# Exploring antibody substitutions against a bacterial monooxygenase family protein

The target is an antibiotic biosynthesis monooxygenase family protein from Gammaproteobacteria.

Target sequence: MYTVLYRWKIHHGKQDAFISGWEVITDHYLANHGALGARLHKISDNNFAAYAQWASKEARDIAFSLNDAPQQAVEKMQESIISSLYPIEMYVISDKLNYNKAKQSNA

The binder is an antibody Fv with a heavy chain (HC) and a light chain (LC), each numbered sequentially rather than by an antibody scheme.

Starting design: VH: EVQLVQSGAEVKKPGSSVKVSCKASGYNFTDLAVHWVRQAPGQGLEWIGEIRVKKGKTNYNQKFKDRATLTVDKSTSTAYMELSSLRSEDTAVYYCARFVGPRSSSSLQDIWGQGTLVTVSS VL: DIQMTQSPSSVSASVGDRVTITCKASQGIFFFLAWYQQKPGKSPKLLIYAFFNRQSGVPSRFSDSGSGTDFTLTISSLQPEDFATYFCQQRLRRERTFGGGTKVEIK

Predicted starting complex, target first:
């Protein structure tokens, strides 16, 4: 299972806009492009991380190449962000999460 | 081998239409979009539009929206771009392309067709 | 639409010179910028996709930097095969827009 860690610094006072935009975009990829789920984490008031799961790197690359997420949500999220660190790409080699029962890759 | 192979050069009169074909091979045609980009002689690249093959959904550059029509034939893995009401300034090389993204694997690279020269003259 | 302003329009340089090309987006695009190389009579070729000064699959003399609105492509030691026109492209929005191009001429 292919996973990606995203990290953002956001503008002061834009937390709700950022979270709302992220949720709409994430729901879009879950519903339409075979994303396997994601969690958004608060590091601090203005710093967030998301952990996202995909069946493969190819599956994610295909999904993002279509660039078809709802435009209003994309703009809302983007306007909230000061900066974004380079995503960390990872592969699951051992899984001990007891609460992650939502989906397993069935690709 | 992943390829986009386009139809041959065309010479057209002002006011007519042209339809350029783009045959895909070596990948799952329905998974991705086909983009169309043109380049007038000595000029930069101009995006015409895209068609998402699976659902046939199109997005056009507003400049071309009234004159360009993008279609696909899934059974032959072929995309088409039709441009109507041709003018002399439509003289360009027309490219089809598959844009997968900057982190493509060896099977998901950006691929461009060889280009189709369309010349519009009286 | 996001407009891409590219400079310079042309540059003459000798083999071994350092060449820098800039691209400015009319609004923030984070790291969703691609650089293309086009040789005379050929279709464009993807050269680099910018991820905050990262390169993928290109000769080490090519590097990129920037984020948000301001981006650069650098050729640290120009080679004869680098004679070409270079374009930037934003990939954030569905409407793909290109910079006007920079022609690199070898003296």
């Amino acid at each position: 299972m292919y996973t990606v860690l995203y990290r953002w610094k956001i503008h002061h006072g834009k937390q709700d806009a950022f979270i709302s935009g992220w949720e709409v975009i994430t729901d879009h990829y879950l519903a339409n492009h075979g994303a396997l789920g994601a969690r958004l984490h608060k590091i601090s008031d203005n710093n967030f991380a998301a952990y996202a799961q995909w069946a493969s790197k190819e599956a994610r690359d295909i999904a993002f190449s279509l660039n078809d997420a709802p435009q209003q949500a994309v703009e809302k999220m983007q306007e909230s962000i000061i900066s974004s660190l380079y995503p960390i790409e990872m592969y699951v080699i051992s899984d001990k999460l007891n609460y992650n029962k939502a989906k397993q890759s069935n690709a | 081998e992943v390829q986009l192979v386009q139809s041959g050069a065309e010479v057209k009169k002002p006011g007519s239409s042209v339809k350029v074909s783009c045959k895909a091979s070596g990948y799952n045609f329905t998974d991705l979009a086909v983009h169309w980009v043109r380049q007038a002689p000595g000029q930069g690249l101009e995006w015409i539009g895209e068609i998402r093959v699976k659902k046939g959904k199109t997005n056009y550059n507003q400049k071309f929206k009234d004159r360009a029509t993008l279609t696909v034939d899934k059974s032959t893995s072929t995309a088409y771009m039709e441009l109507s009401s041709l003018r002399s300034e439509d003289t360009a090389v027309y490219y089809c392309a598959r844009f997968v993204g900057p982190r493509s694997s060896s099977s998901l690279q950006d691929i461009w067709g060889q280009g189709t020269l369309v010349t519009v003259s009286s | 639409d996001i407009q891409m302003t590219q400079s310079p329009s042309s540059v003459s340089a000798s083999v071994g010179d350092r060449v820098t090309i800039t691209c400015k987006a009319s609004q923030g695009i984070f790291f969703f910028l691609a650089w293309y190389q086009q040789k005379p009579g050929k279709s464009p070729k993807l050269l680099i996709y910018a991820f905050f000064n990262r390169q993928s699959g290109v000769p080490s003399r090519f590097s990129d930097s920037g984020s948000g609105t301001d981006f650069t492509l650098t050729i640290s030691s120009l080679q004869p095969e680098d004679f070409a026109t270079y374009f930037c492209q934003q990939r954030l929005r569905r409407e793909r827009t290109f910079g006007g191009g920079t022609k690199v001429e070898i003296k």

The site on the target is largely helical. One stretch presents K57, R60 and D61 beside hydrophobic I62, F64 and L66. A loop carrying N67 and D68 leads to another with Q71, V74, E75, Q78 and E79, and Y86, P87 and E89 lie further along the chain.

The structures here are computed, and every effect on binding is a prediction drawn from them, not a measurement. Each round modifies the parent, meaning the best design so far.

## Round 1: HC S107T/LC R91Q

Against the starting design, HC S107T/LC R91Q likely wins on predicted binding. In CDR-H3, S107 only grazes target E58, whereas threonine rests against target K57 and makes backbone and side-chain hydrogen bonds to D61. Nearby, HC S105 also gains bonds to target D61, and HC R103 loses both a salt bridge to target E89 and a like-charge encounter with R60.

LC position 91 keeps its backbone bond to target N67. The visible changes center on CDR-H3, but neither substitution is tested alone. Both carry forward.

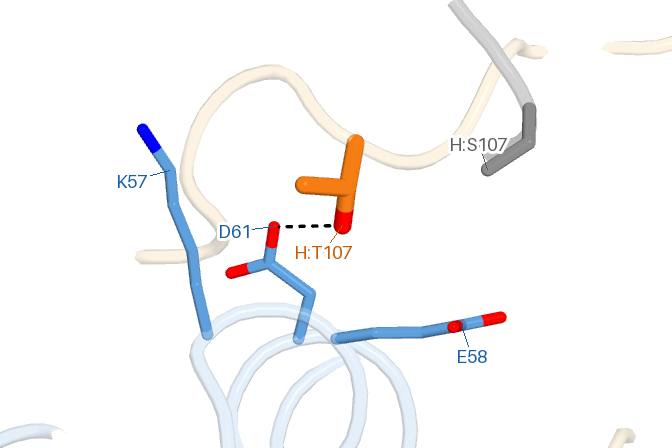
HC S107T near target K57, E58 and D61, with the old binder laid onto the new pose, the old side chain gray, the new one orange and target residues blue. Each close-up shows one of several predicted models, with close polar atoms joined by dashes; only those that persist from model to model count as bonds in the text.

## Round 2: LC R93K

With LC R93K, the modeled binder appears to hold the target about as tightly as before. Lysine reproduces what arginine does in CDR-L3, packing against target Q71 and forming a salt bridge with E75. Either positive group seems to serve, and the parent stays.

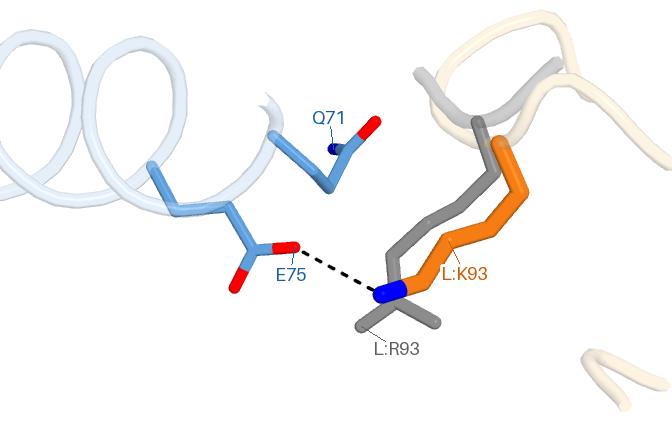
LC R93K beside target Q71 and E75.

## Round 3: LC F32L

With LC F32L in place, the binder is expected to bind worse. This CDR-L1 phenylalanine lies against target Q78, while leucine finds no lasting contact. The ring probably supplies reach and a flat packing face that the smaller, branched side chain lacks.

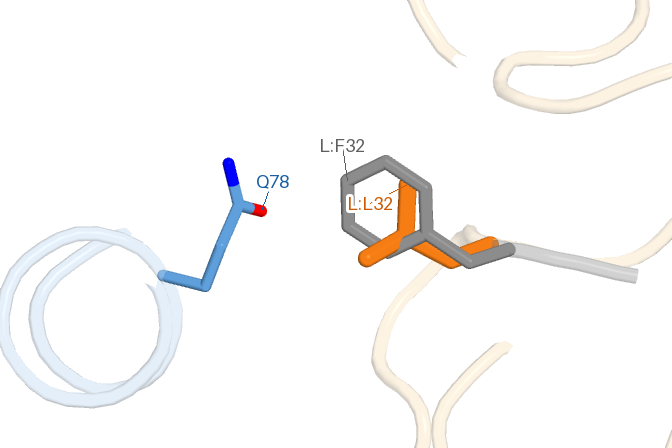
LC F32L beside target Q78.

## Round 4: HC S104R/L108Y

Against the parent, HC S104R/L108Y loses heavily on predicted binding. HC S104 skims target D61, F64 and S65, and the much longer arginine only brushes D61. HC L108 packs against target D61 and I62, but tyrosine retains just I62.

HC T107 also loses its packing on target K57 and its backbone bond to D61, and HC R103 again sits near the positive target R60. The added bulk may displace CDR-H3, though the blame cannot be divided between the substitutions.

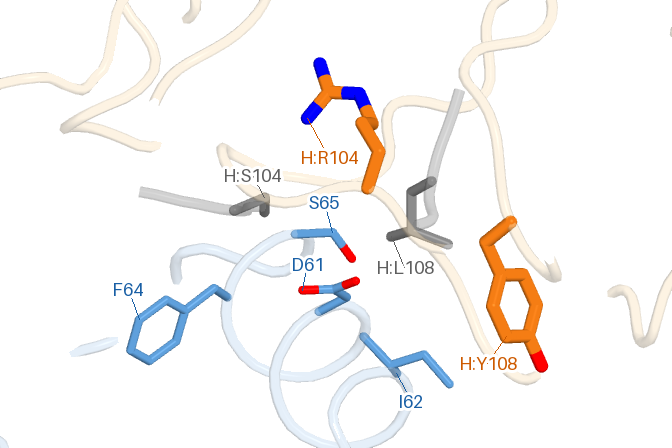
HC S104R/L108Y with target D61, I62, F64 and S65.

## Round 5: HC S106T

With HC S106T, the binder appears to bind less tightly in the model. Both side chains make only glancing contact with target K57 and D61 from CDR-H3, so the contacts do not explain the cost of the extra methyl group.

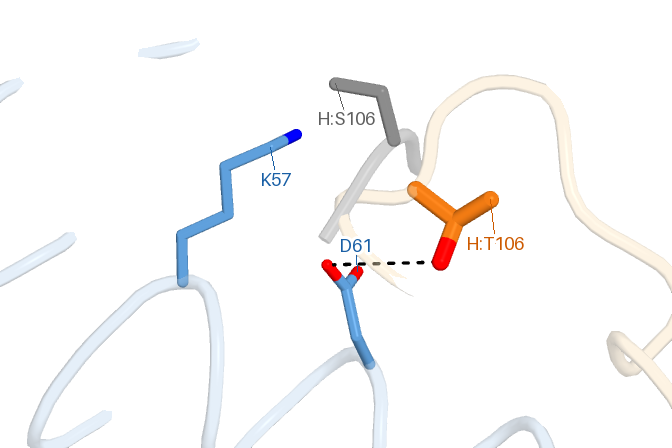
HC S106T near target K57 and D61.

## Round 6: LC F30L

Once LC F30L is in place, computed binding is worse. The CDR-L1 phenylalanine spans target E75, Q78 and E79, whereas leucine settles against Q78 and I81. LC F32 loses its contact with target Q78, and gains elsewhere, including LC F31 against target S84, evidently do not compensate. Glutamate and glutamine have nonpolar stems, which a broad ring may cover better.

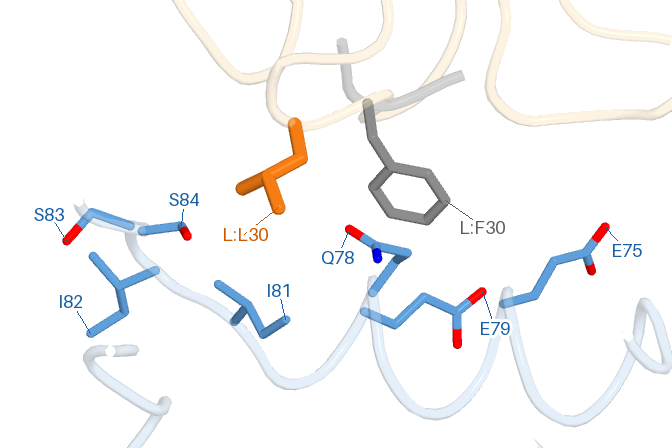
LC F30L with target residues including E75, Q78, E79 and I81.

## Round 7: LC F30M

Compared with the parent, LC F30M likely loses by a wide margin on modeled binding. Like leucine, methionine contacts target Q78 and I81 and gives up E75 and E79. Two hydrophobic replacements now fall short, suggesting that aromatic shape matters here. The contacts do not show why methionine costs more.

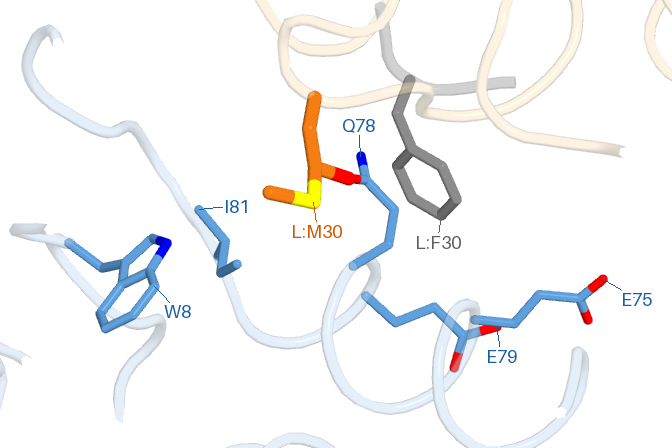
LC F30M with target W8, E75, Q78, E79 and I81.

## Round 8: LC L92D

With LC L92D, the binder is predicted to bind far less tightly. In CDR-L3, L92 packs against target E75 and makes a backbone hydrogen bond to Q71. The variant cannot be placed reliably on the target, so its contacts are unknown. Aspartate plausibly removes packing surface while bringing a negative charge close to target E75.

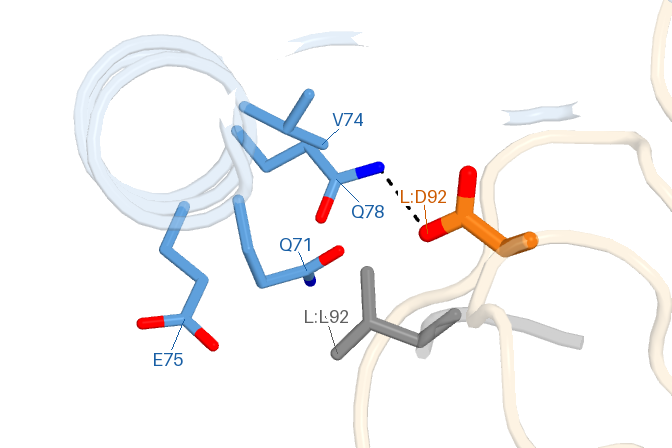
LC L92D with target Q71, V74, E75 and Q78.

## Round 9: HC L108H/LC L92Y

With HC L108H/LC L92Y in place, expected binding is much worse. In the parent, HC L108 rests on target D61 and I62, and LC L92 on target E75. The variant yields no trustworthy arrangement of the complex. Rigid, partly polar rings may fit poorly where the leucines sit, but either substitution could be responsible.

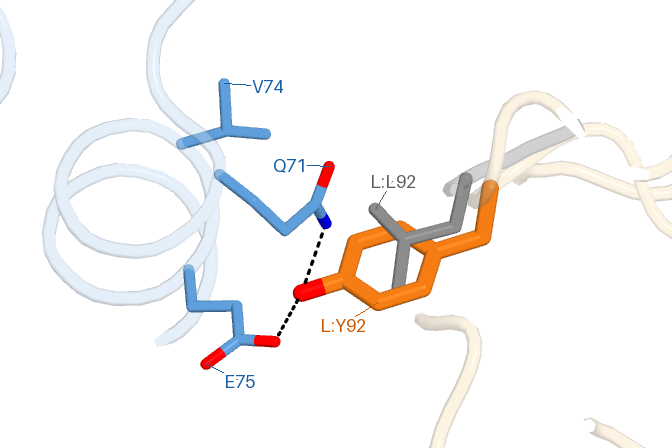
LC L92Y with target Q71, V74 and E75.

## Round 10: HC D31I

Against the parent, HC D31I likely loses on computed binding. Aspartate and isoleucine both pack against target I62 from CDR-H1, leaving the loss unexplained. A hydrophobic neighbor on the target is no guarantee that a hydrophobic substitution will help.

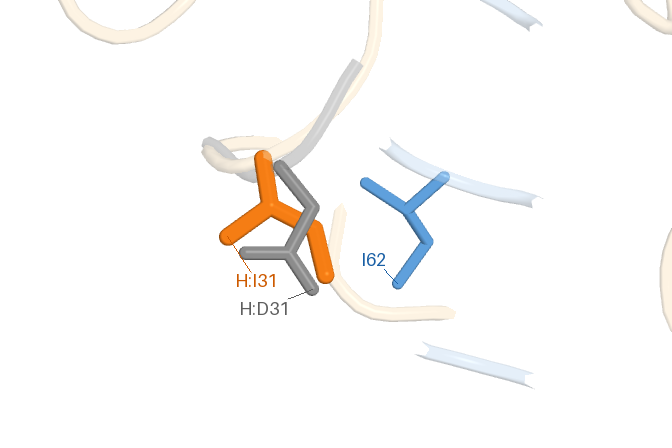
HC D31I beside target I62.

## Round 11: HC L32F

With HC L32F, the modeled binder appears to grip the target more tightly. Leucine at this CDR-H1 position contacts target I62, and phenylalanine extends the contact to S65. The larger ring may cover the helix more fully. The gain comes even though HC T107 loses its contacts with target K57 and D61. This variant becomes the parent.

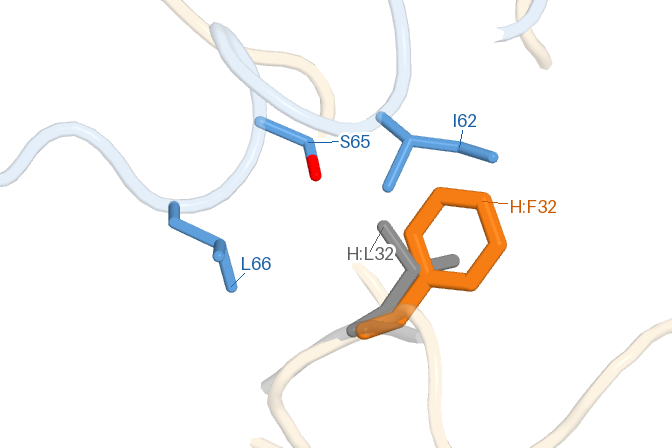
HC L32F with target I62, S65 and L66.

## Round 12: HC F99R/R103Y

Carrying HC F99R/R103Y, the binder is predicted to bind worse. In CDR-H3, position 99 scarcely reaches target S65 with either side chain. Tyrosine at HC 103 keeps arginine's packing against target F64 and adds a hydrogen bond to Q78.

These contacts do not account for the loss. One possibility is that HC F99 supports the base of the loop in a way a charged residue cannot. The parent stays.

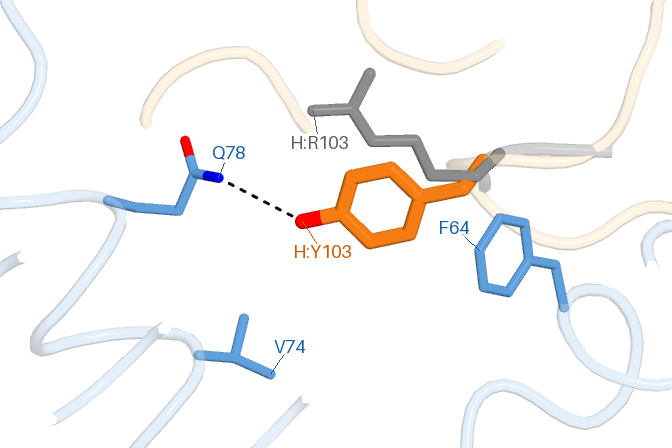
HC R103Y with target F64, V74 and Q78.

## Round 13: HC F99S/L108D

Set against the parent, HC F99S/L108D loses badly on predicted binding. HC F99 only brushes target S65, while HC L108 packs against target D61, and the variant has no dependable pose to compare. Aspartate might repel target D61, and serine might leave a gap where the ring sat. The pairing cannot separate these effects.

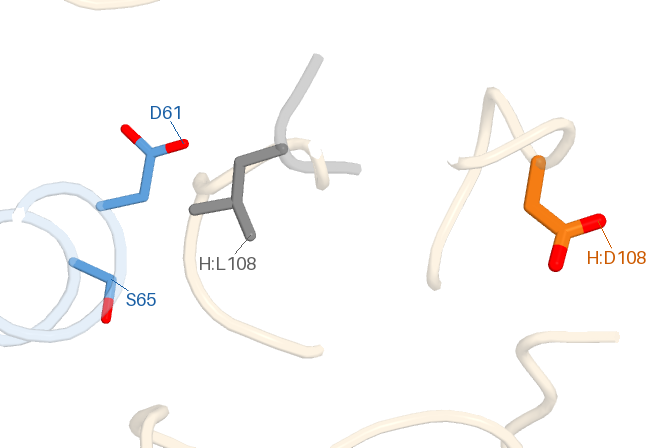
HC L108D near target D61 and S65, with the variant laid onto the parent's pose.

## Round 14: HC R103Y/S105P

With HC R103Y/S105P, computed binding appears tighter. Tyrosine preserves the contact with target F64. Proline trades serine's hydrogen bonds to target D61 for a backbone bond to R60 and packing against Y86, P87 and E89. HC S104 gains a backbone bond to target R60, and HC T107 returns to target K57 and D61, although HC F32 leaves target S65.

Proline may stiffen CDR-H3 while offering a nonpolar face to target Y86, but the credit belongs to the pair, and both carry forward. Since HC R103Y is tolerated here, suspicion for round 12 leans toward HC F99R.

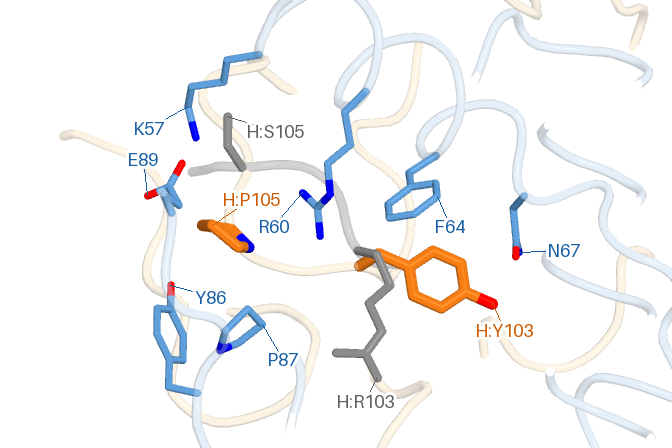
HC R103Y/S105P with target residues including R60, F64, Y86, P87 and E89.

## Round 15: LC R93N

With LC R93N in place, the binder plausibly binds worse, according to the model. Asparagine still packs against target Q71 and adds hydrogen bonds to Q71 and N67, but the salt bridge to E75 disappears. LC L92 also loses its backbone bond to target Q71. Together with the lysine result, this suggests that positive charge is worth more here than extra neutral hydrogen bonds.

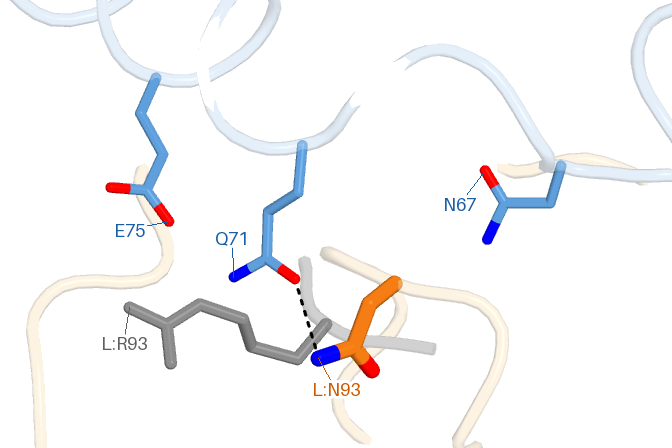
LC R93N with target N67, Q71 and E75.

## Round 16: HC P105N

Against the parent, HC P105N likely ties on predicted binding. Asparagine keeps the packing against target Y86, gives up that against P87 and E89, and hydrogen bonds to Y86 and E89. Its backbone bond goes to target K57 instead of R60. Polar contacts seem to offset the lost packing, so proline's rigidity is probably not essential. The parent keeps proline.

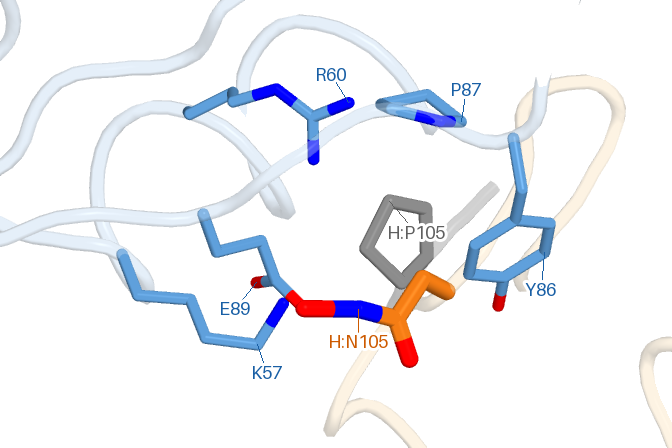
HC P105N with target K57, R60, Y86, P87 and E89.

## Round 17: HC T107N

With HC T107N, the binder is expected to bind about as tightly. Asparagine retains the packing against target K57 and the backbone bond to D61, but lacks threonine's side-chain bond to D61. That bond appears dispensable in this setting, and the parent is unchanged.

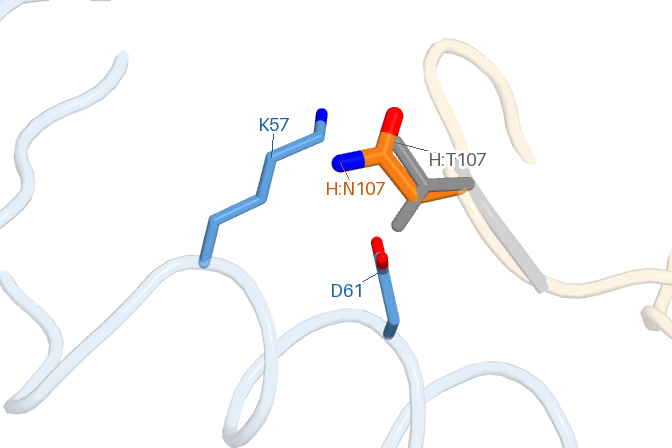
HC T107N beside target K57 and D61.

## Round 18: LC E95P

With LC E95P in place, predicted binding is better. Neither residue has a steady contact with the target, but their CDR-L3 neighbors gain some. LC R94 now hydrogen bonds to the backbone of target L66 and N67, and LC R96 to that of target N67. Proline may shape the loop to present these arginines, or removing glutamate may free them from a competing charge. The substitution is kept.

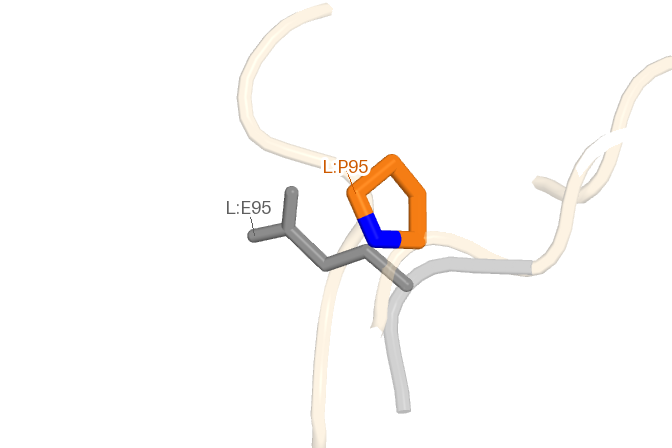
LC E95P, with no target residue close enough to be drawn.

## The resulting design

The round 18 variant is the best overall and is predicted to bind far better than the start. It carries HC L32F/R103Y/S105P/S107T and LC R91Q/E95P.

Final design: VH: EVQLVQSGAEVKKPGSSVKVSCKASGYNFTDFAVHWVRQAPGQGLEWIGEIRVKKGKTNYNQKFKDRATLTVDKSTSTAYMELSSLRSEDTAVYYCARFVGPYSPSTLQDIWGQGTLVTVSS VL: DIQMTQSPSSVSASVGDRVTITCKASQGIFFFLAWYQQKPGKSPKLLIYAFFNRQSGVPSRFSDSGSGTDFTLTISSLQPEDFATYFCQQQLRRPRTFGGGTKVEIK

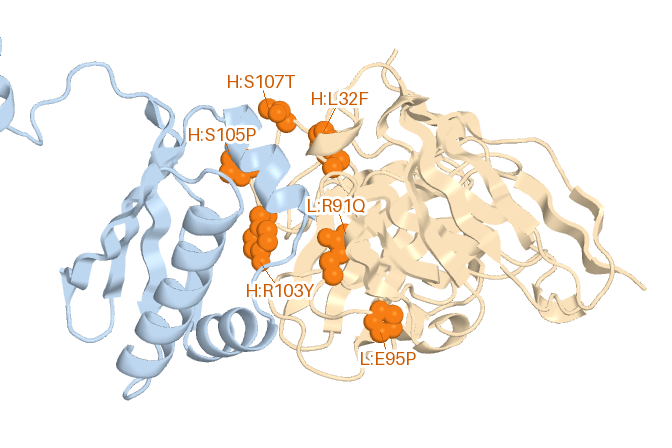
The whole final complex, with the target pale blue, the binder pale orange and side chains that differ from the start as orange spheres.

## What this target wants from a binder

Along the target helix from Q71 to E79, the predictions favor aromatic packing beside a positive charge. That means phenylalanine at LC 30 and 32, leucine at LC 92, and arginine or lysine at LC 93 to pair with target E75. At target L66 and N67, they favor hydrogen bonds from LC R94 and R96 to the target backbone, with proline between the two arginines.

Across target K57 to F64, the favored design has aspartate at HC 31 and phenylalanine at HC 32 against target I62, tyrosine at HC 103 against target F64, and leucine at HC 108 against target D61. HC 107 accepts threonine or asparagine, both of which reach target K57 and D61. HC 105 can engage target Y86 and E89 with either proline or asparagine.

The predictions discourage aliphatic replacements for the rings at LC 30 and 32, aspartate at LC 92, and loss of the charge at LC 93. HC D31I and HC S106T also fare worse, despite unchanged contacts. Every variant replacing HC F99 or L108 loses ground, so both are best retained, although those substitutions are only ever tested in pairs.